# Substitutions in a minibinder against RecR

RecR is a bacterial protein involved in recombinational DNA repair. The target here was RecR from an Elusimicrobiota bacterium, and the sequence used may represent one domain. The site combined a helical surface, bearing both nonpolar and charged side chains, with a loop rich in leucine and proline and an arginine on a nearby strand.

Target sequence: MNTVEKLIEVFRRFPSVGPKQAERFAMYVMRSNPIEINELIEAIVDTKANVKQCKKCFNYTADDICDICSDDKRDRGLLCVIENPFDLIAIEKTKTYNGLYYILGSYLLPHPHKNEFDERVEFLKKRIIDEGIKEVIIALNTTTEGQATSIYIKESISNFVSKISRIAFGVPLGADIDYIDEFTLAYALRGRTSLDK

Starting binder, 86 residues: GRFSFFSFDNNSFFKLRLIRILLKLLLTGNRKERRFARRMLRALESGQSREELAEILDEFIEENEDDPNVADVIKEMRELIEKSRQ

Backbone model:
């Protein structure tokens, strides 16, 4: 396999990147001057060398335990289960949540193949018990996998925590209802708010 | 840990395996099958008992036992119900 073919193959490993997009990335690399490419290489290497995962929540951090998990001023009985670190960043930006996080990293698959998901579910259970978590908030997406995973997590942990909740789903302000997916609209209707009194 | 030994019971096993079966229907099933899977997921979410869920599964199995498109799923459902009664 020549160097360009190998480069295309590596880019095809990126999520949601097909053969044509991988070729476009490879062409960018071929056309860029060495300074631009060295900047890209340095960013990749520096990122890989300077990030590790928090031992409690799996968020990326420079330390063994991230700043959020170490923060004694937070509500340490409240744990928000999310898919990835960018979900954490988004929720933190609202400045409305003062609990802890747990990054699941993946969703349930129809066939057990590798048990990284199952290992993280088991570690979640252990954390709930060891740290006396009183409420778990499930904040996974509304896709098919997200819905199934949310219910799976609920069933897995229900014996170890007194309160399990899920973030409310709603229709965005100004949105056309006919553009909203069926699952999201169903959840919004179930979660409707009374205007009485 | 100690809770791992005590948390594996017929109710937990039944519901967790059922969710995987339903996900299979959601990803590969036709419109009717996906609607059934969503009904079952809602029943799980609302806390219906293992017995109530098994009754709904039995109805689906009976209505679809001759349908080759869901034969593998039907087999898994039968095995699940059988194991839940032991």
């Amino acid at each position: 396999m020549n160097t360009v073919e190998k480069l295309i193959e590596v880019f095809r490993r990126f999520p949601s990147v097909g053969p044509k997009q991988a070729e476009r990335f490879a062409m960018y690399v071929m056309r860029s001057n060495p300074i631009e490419i060295n900047e890209l290489i340095e960013a990749i290497v520096d990122t890989k060398a300077n990030v590790k995962q928090c031992k409690k929540c799996f968020n990326y951090t420079a330390d063994d335990i991230c700043d959020i998990c170490s923060d004694d001023k937070r509500d340490r009985g409240l744990l928000c289960v999310i898919e990835n670190p960018f979900d954490l960043i988004a929720i933190e930006k609202t400045k409305t949540y003062n609990g802890l996080y747990y990054i699941l990293g993946s969703y349930l698959l129809p066939h057990p193949h590798k048990n990284e998901f199952d290992e993280r579910v088991e570690f979640l259970k252990k954390r709930i018990i060891d740290e006396g978590i009183k409420e778990v908030i499930i904040a996974l997406n509304t896709t098919t996998e997200g819905q199934a995973t949310s219910i799976y997590i609920k069933e897995s942990i229900s014996n170890f925590v007194s309160k399990i909740s899920r973030i409310a789903f709603g229709v965005p302000l100004g949105a056309d209802i006919d553009y909203i997916d069926e699952f999201t609209l169903a959840y919004a209707l179930r979660g409707r708010t009374s205007l009485d009194k | 840990g100690r809770f791992s030994f005590f948390s594996f019971d017929n109710n937990s096993f039944f519901k967790l395996r059922l969710i995987r079966i339903l996900l299979k229907l959601l990803l590969t099933g036709n419109r009717k099958e996906r609607r059934f899977a969503r009904r079952m997921l809602r029943a799980l979410e609302s806390g219906q008992s293992r017995e109530e869920l098994a009754e709904i599964l039995d109805e689906f199995i009976e209505e679809n036992e001759d349908d080759p498109n869901v034969a593998d799923v039907i087999k898994e459902m039968r095995e699940l119900i059988e194991k839940s009664r032991q």

Binder helix 1 lay against the target loop from L108 to P112 and the target helix running through T144, A148, I151, Y152 and E155. Binder helix 2 also met target I151 and reached target K154 and R166.

All structures were computed, and every judgment of binding came from a prediction about the interface rather than a measurement. Each variant carried two substitutions and was compared with the baseline, the best design up to that point. Substitutions always refer to the binder, and target residues are labelled as such.

## 1. L26I and E45T

In binder helix 1, L26 rested against target T144. In helix 2, E45 touched target I151 and formed a salt bridge with target R166. The variant was predicted to bind far worse, and no reliable complex emerged. Threonine is short and uncharged, so loss of the salt bridge was a plausible cause, although L26I may have contributed.

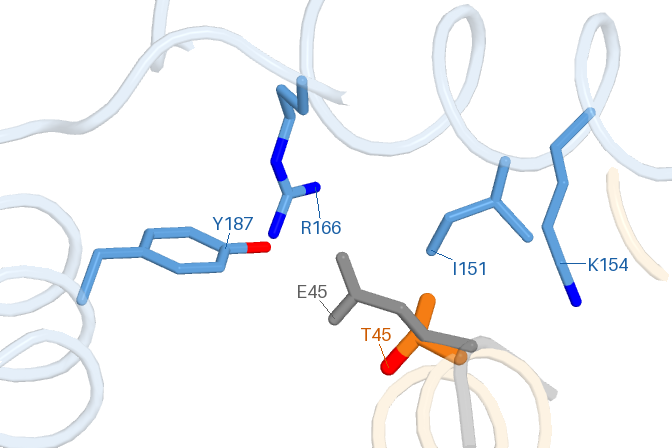
E45T laid onto the baseline pose near target I151, K154, R166 and Y187, with the old side chain gray, the new one orange and target residues blue. Throughout, dashed lines are the polar contacts of just the one model drawn; the text counts only contacts that most of the models share.

## 2. K15R and E45L

Binder K15, in helix 1, lay against target E155, while E45 paired with target R166. The predicted effect was strongly negative, and the binder's placement became uncertain. Arginine preserved the charge at position 15, whereas leucine removed it at 45, making E45L the likelier cause.

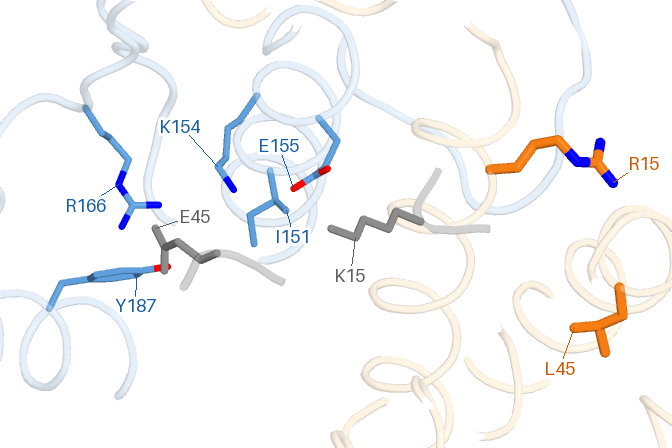
E45L and K15R on the baseline pose, with target I151, K154, E155, R166 and Y187.

## 3. K15E and L27P

These substitutions lay near opposite ends of helix 1, where K15 met target E155 and L27 met target P110. Together they were predicted to be harmful. Neither new residue kept a steady contact, and the binder shifted, with its R20 leaving target L109 and P112 for target Y152. Glutamate may have been repelled by target E155, and proline may have distorted the helix.

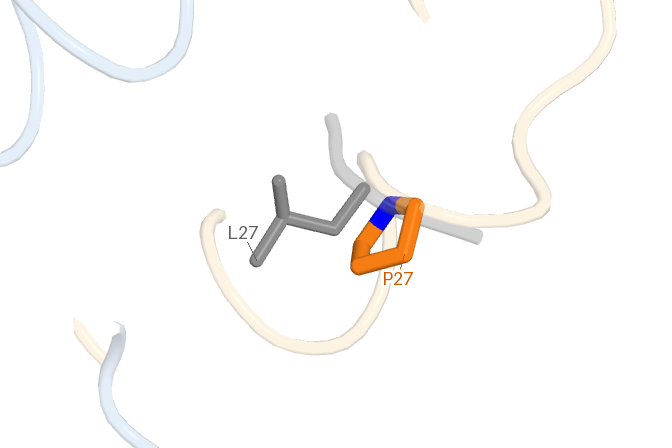
L27P with the old binder laid onto the new pose and no target residue near enough to draw.

## 4. S4R and L44Y

Binder S4, in a loop, only grazed target E122. L44, in helix 2, made a hydrogen bond through its backbone to target K154. This pair was predicted to be very harmful and gave no dependable pose. Tyrosine may have been too bulky beside the target helix, but its effect could not be separated from that of S4R.

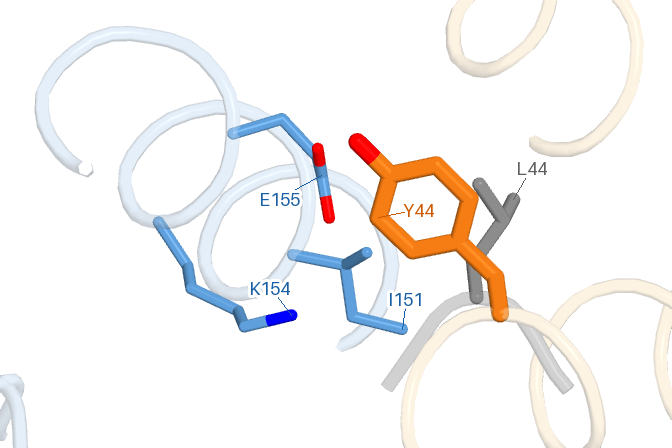
L44Y on the baseline pose, beside target I151, K154 and E155.

## 5. F13N and L44I

Binder F13, in helix 1, had no consistent target contact, and L44 offered its backbone to target K154. The variant was predicted to bind better and became the baseline, carrying both substitutions forward.

N13 also stayed out of contact, but I44 packed against target I151 and E155, and the backbone of binder E45 now bonded to target K154. Isoleucine branches closer to the backbone than leucine, which may have fitted this surface more snugly. An indirect contribution from F13N remained possible.

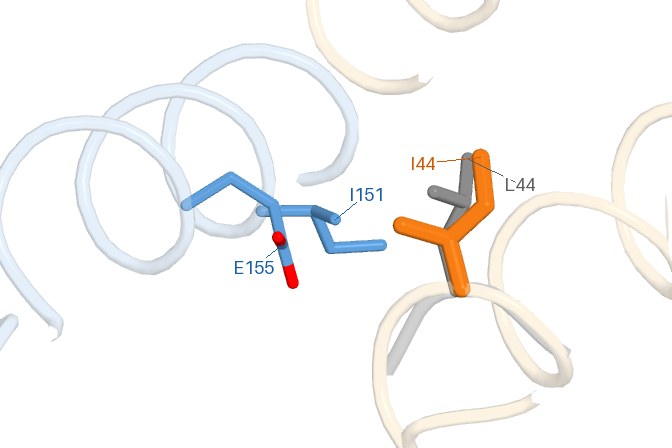
L44I beside target I151 and E155.

## 6. L23V and R38E

Binder L23, in helix 1, reached target L108, L109 and P110 in the loop and target E145 and A148 in the helix. R38, in helix 2, leaned on target F183. The predicted effect was negative. V23 retained only target L108 and P110, while E38 kept its neighbor but sat near the like charge of target E182. Either reduced packing or repulsion could explain the result.

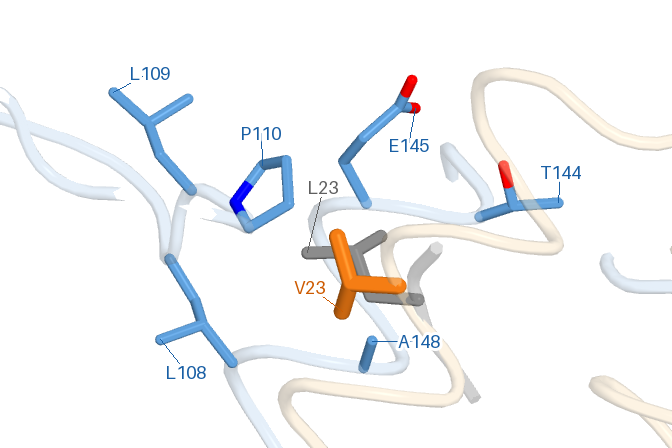
L23V among target L108, L109, P110, T144, E145 and A148.

## 7. L26Q and I44K

Binder L26 touched target T144, and I44 covered target I151 and E155. With both made polar, the design was predicted to bind far worse. Yet Q26 still met target T144, and K44 touched target I151, formed a salt bridge with target E155 and bonded through its backbone to target K154. The contacts did not explain the decline, though stripping water from polar groups can cost more than their new interactions repay.

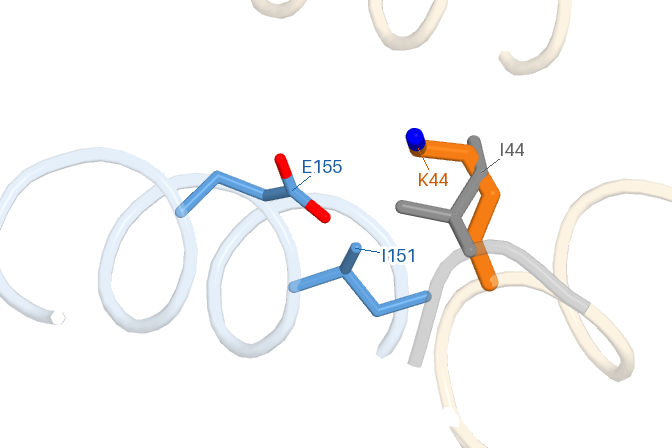
I44K beside target I151 and E155.

## 8. S12Y and I44E

Binder S12, in helix 1, brushed target E155 and N159, while I44 sat against target I151 and E155. The substitutions were predicted to be very harmful, leaving no trustworthy model of the complex. Glutamate at 44 would have lost nonpolar packing and faced another acid, and tyrosine at 12 might have added crowding.

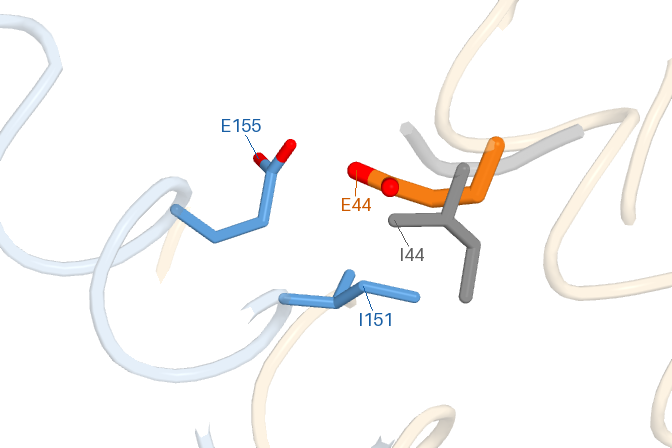
I44E on the baseline pose, with target I151 and E155.

## 9. R20A and L26H

Binder R20, in helix 1, packed against target L108 and P112, hydrogen-bonded to the backbone of target L109 and formed a salt bridge with target D118. L26 met target T144. The predicted effect was strongly negative, and the binder could not be placed with confidence. Alanine lacks arginine's reach and charge, which probably mattered, although histidine may also have fitted poorly.

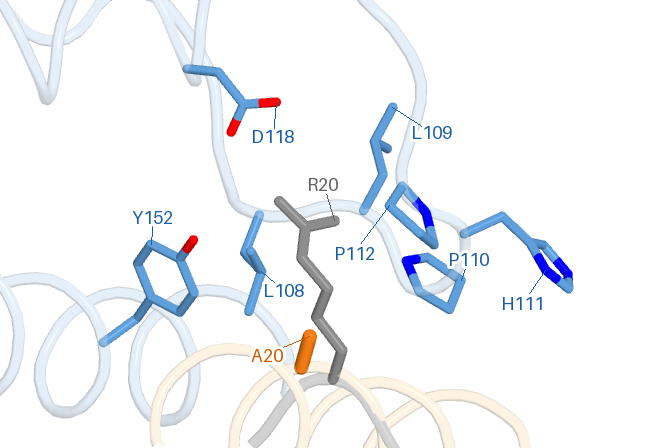
R20A on the baseline pose, with the target loop L108 to P112 and target D118 and Y152.

## 10. L26I and E45R

Binder L26 lay on target T144. In this baseline, E45 touched target I151, paired with target R166 and made hydrogen bonds to target Y187 and, through its backbone, K154. The variant was predicted to bind far worse, with an uncertain pose. Reversing the charge would have set arginine against arginine. Threonine, leucine and arginine at 45 had all accompanied large declines, suggesting a need for the acid, though none was tested alone.

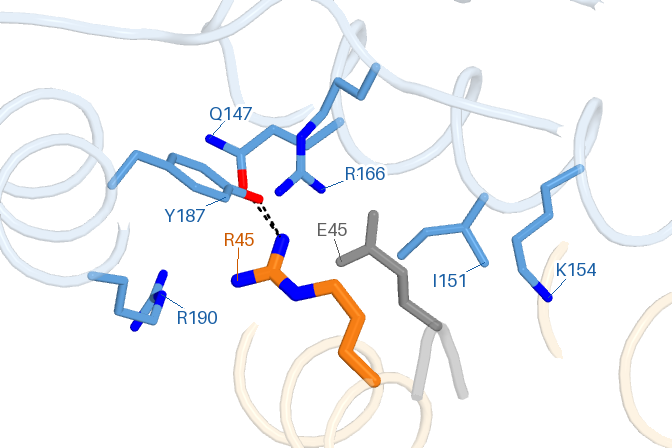
E45R among target Q147, I151, K154, R166, Y187 and R190.

## 11. L27K and R38E

Binder L27 contacted target P110, and R38 contacted target F183. Changing both was predicted to be harmful. The binder moved, bringing K27 to target L109 and giving E38 a hydrogen bond to target T144. Binder R20 traded loop contacts for target Y152, much as in variant 3. Both variants replaced L27, so this leucine may have helped hold helix 1 in register.

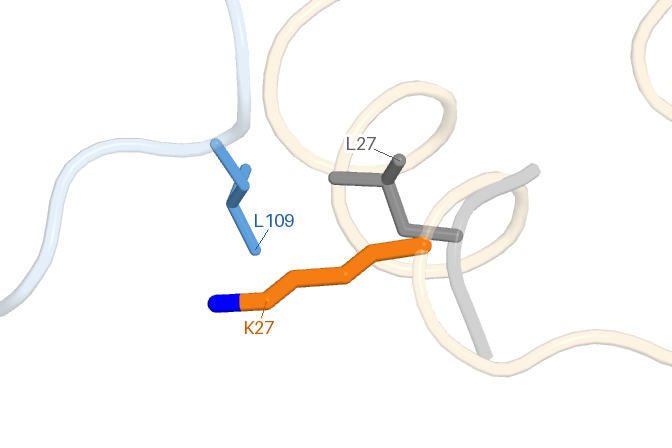
L27K near target L109, with the old binder laid onto the new pose.

## 12. K15F and K24N

Two lysines of helix 1 were replaced: K15, next to target E155, and K24, next to target H111. The predicted effect was strongly negative. F15 still touched target E155, while N24 met target P110 instead of H111. Losing a positive charge beside the target glutamate may have been costly, but these modest contact changes did not account for so large a decline.

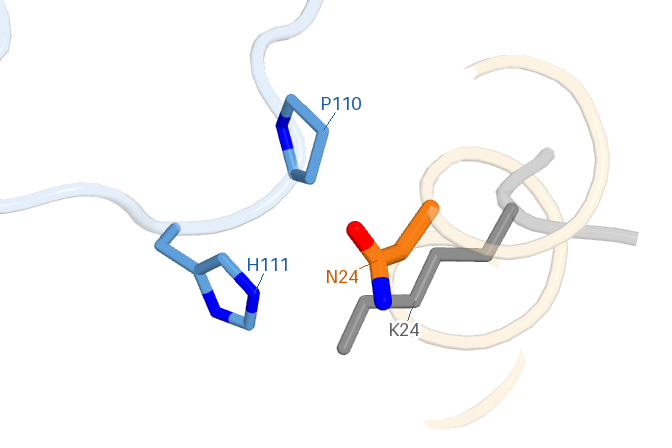
K24N beside target P110 and H111.

## 13. R20V and R38M

Binder R20 engaged the target loop and target D118, while R38 rested on target F183. This variant was predicted to bind worse. V20 touched target L108 and P110, and M38 touched target E182 and F183. Binder R31 also gained a salt bridge with target E182. These contacts apparently did not make up for the hydrogen bond and salt bridge lost at position 20.

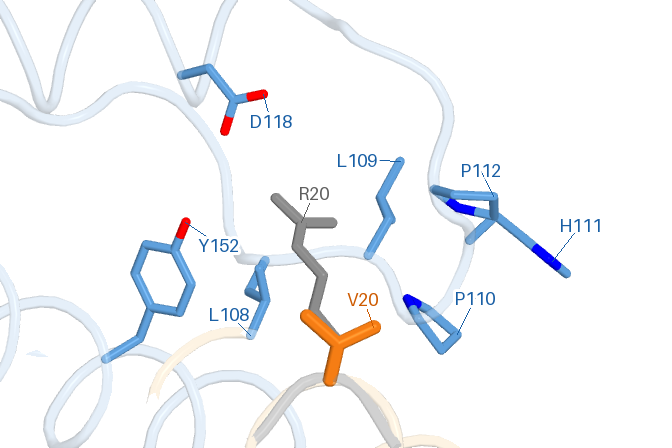
R20V with the target loop L108 to P112 and target D118 and Y152.

## 14. L23D and R42K

Binder L23 bridged the target's loop and helix, and R42, in helix 2, lay near the like charge of target R190. The pair was predicted to be very harmful, and no convincing pose was found. Lysine conserved the charge at 42, so the likelier cause was aspartate, which would have put an acid among nonpolar groups and close to target E145.

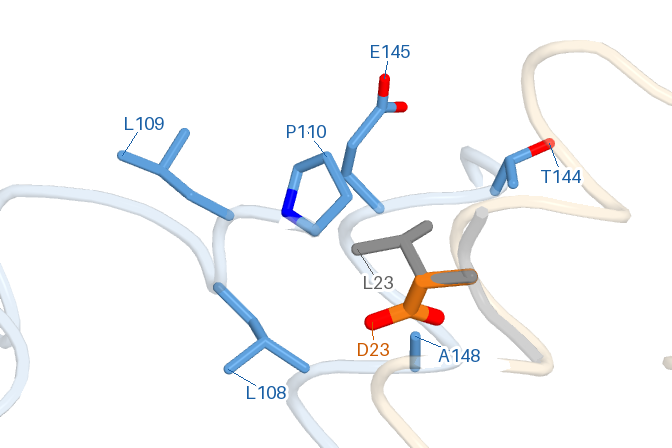
L23D on the baseline pose, among target L108, L109, P110, T144, E145 and A148.

## 15. L23V and S49T

Binder L23 spanned the gap from target L108 to A148, whereas S49, in a loop, had no stable contact. The predicted effect was negative. T49 made no steady contact either, and V23 again reached only target L108 and P110, while binder I19 lost target A148. The same pattern in variant 6, with a different accompanying substitution, suggested that valine was too short for this position.

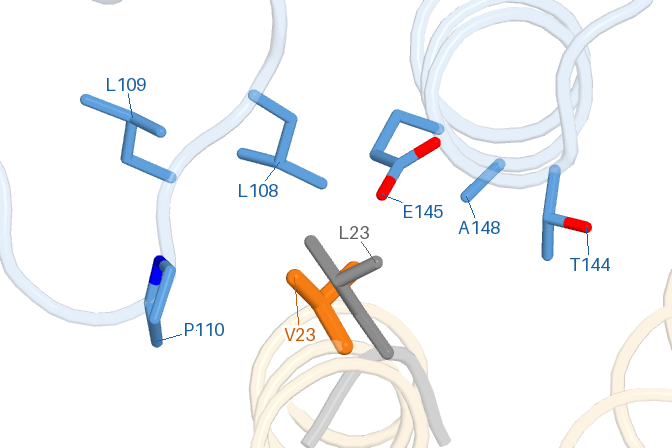
L23V with target L108, L109, P110, T144, E145 and A148.

## 16. L16F and I44A

Binder L16, in helix 1, lay against target Y152 and E155, and I44 against target I151 and E155. The design was predicted to bind far worse and had no reliable placement. Phenylalanine may have crowded the target helix, alanine may have left a gap, or both.

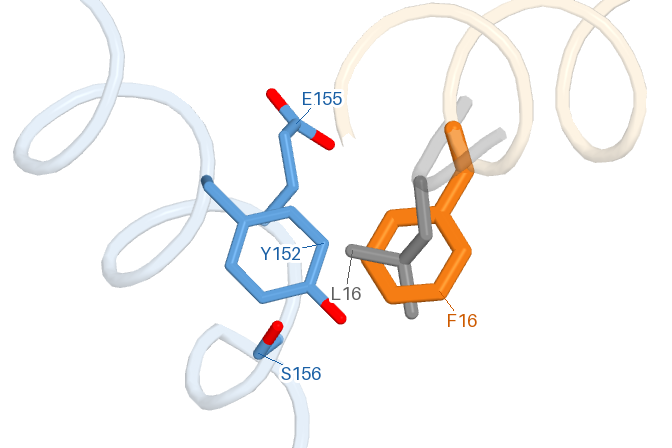
L16F beside target Y152, E155 and S156.

## 17. K24G and F60Y

Binder K24 touched target H111, while F60, in helix 3, made no lasting target contact. The substitutions were predicted to be helpful, and both entered the baseline.

G24 only skimmed target P110, and Y60 remained out of contact. Binder L23 lost target E145, and the backbone of E45 lost its bond to target K154, so the contacts offered no clear explanation. Glycine may have left the target loop room that lysine and asparagine did not, or tyrosine may have acted through the binder's own fold.

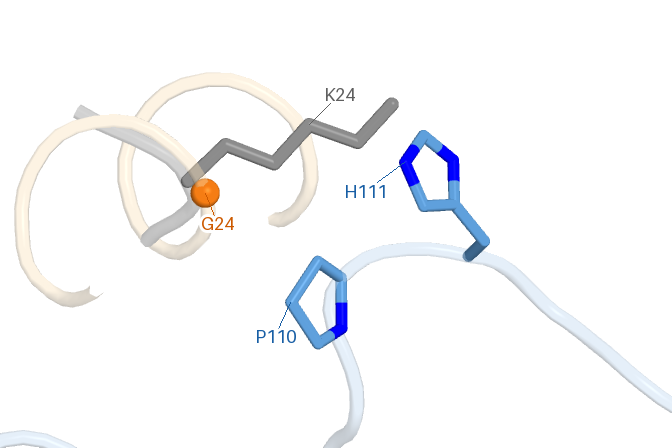
K24G beside target P110 and H111.

## The resulting design

Variant 17 was the best overall, carrying F13N, K24G, L44I and F60Y. It was predicted to bind far better than the starting design, and its interface was modelled with confidence.

Final sequence: GRFSFFSFDNNSNFKLRLIRILLGLLLTGNRKERRFARRMLRAIESGQSREELAEILDEYIEENEDDPNVADVIKEMRELIEKSRQ

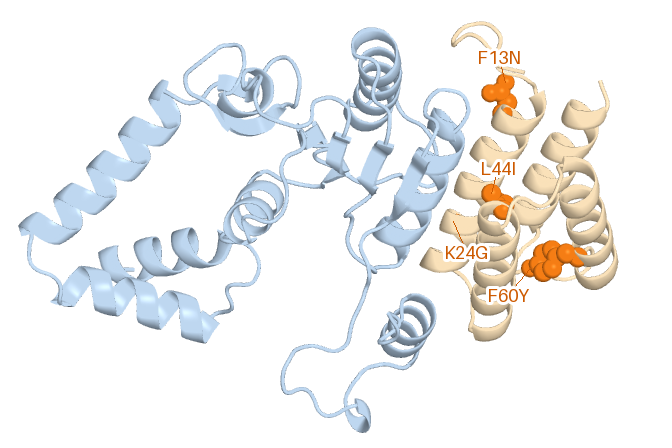
The whole final complex, with the target pale blue, the binder pale orange and side chains that differ from the start as orange spheres.

## What this target wants from a binder

The predictions favored a nonpolar face on binder helix 1 joining the target's helix to its loop. Binder L16 and I19 covered the area around target Y152, L23 reached from the loop to target A148, and L26 and L27 met target T144 and P110, respectively. Arginine suited position 20, where it could engage both the loop backbone and target D118, and lysine remained at 15 beside target E155. Glycine was accommodated at 24.

On helix 2, the predictions favored L41 and I44 against target I151, with glutamate at 45 to pair with target R166. Because substitutions came in pairs, and I19 and L41 were never varied, these preferences were inferences.

The predictions argued against removing the charge at 15, 20 or 45, shortening or charging L23, replacing L26 or L27, and putting a charged, aromatic or very small side chain at 44.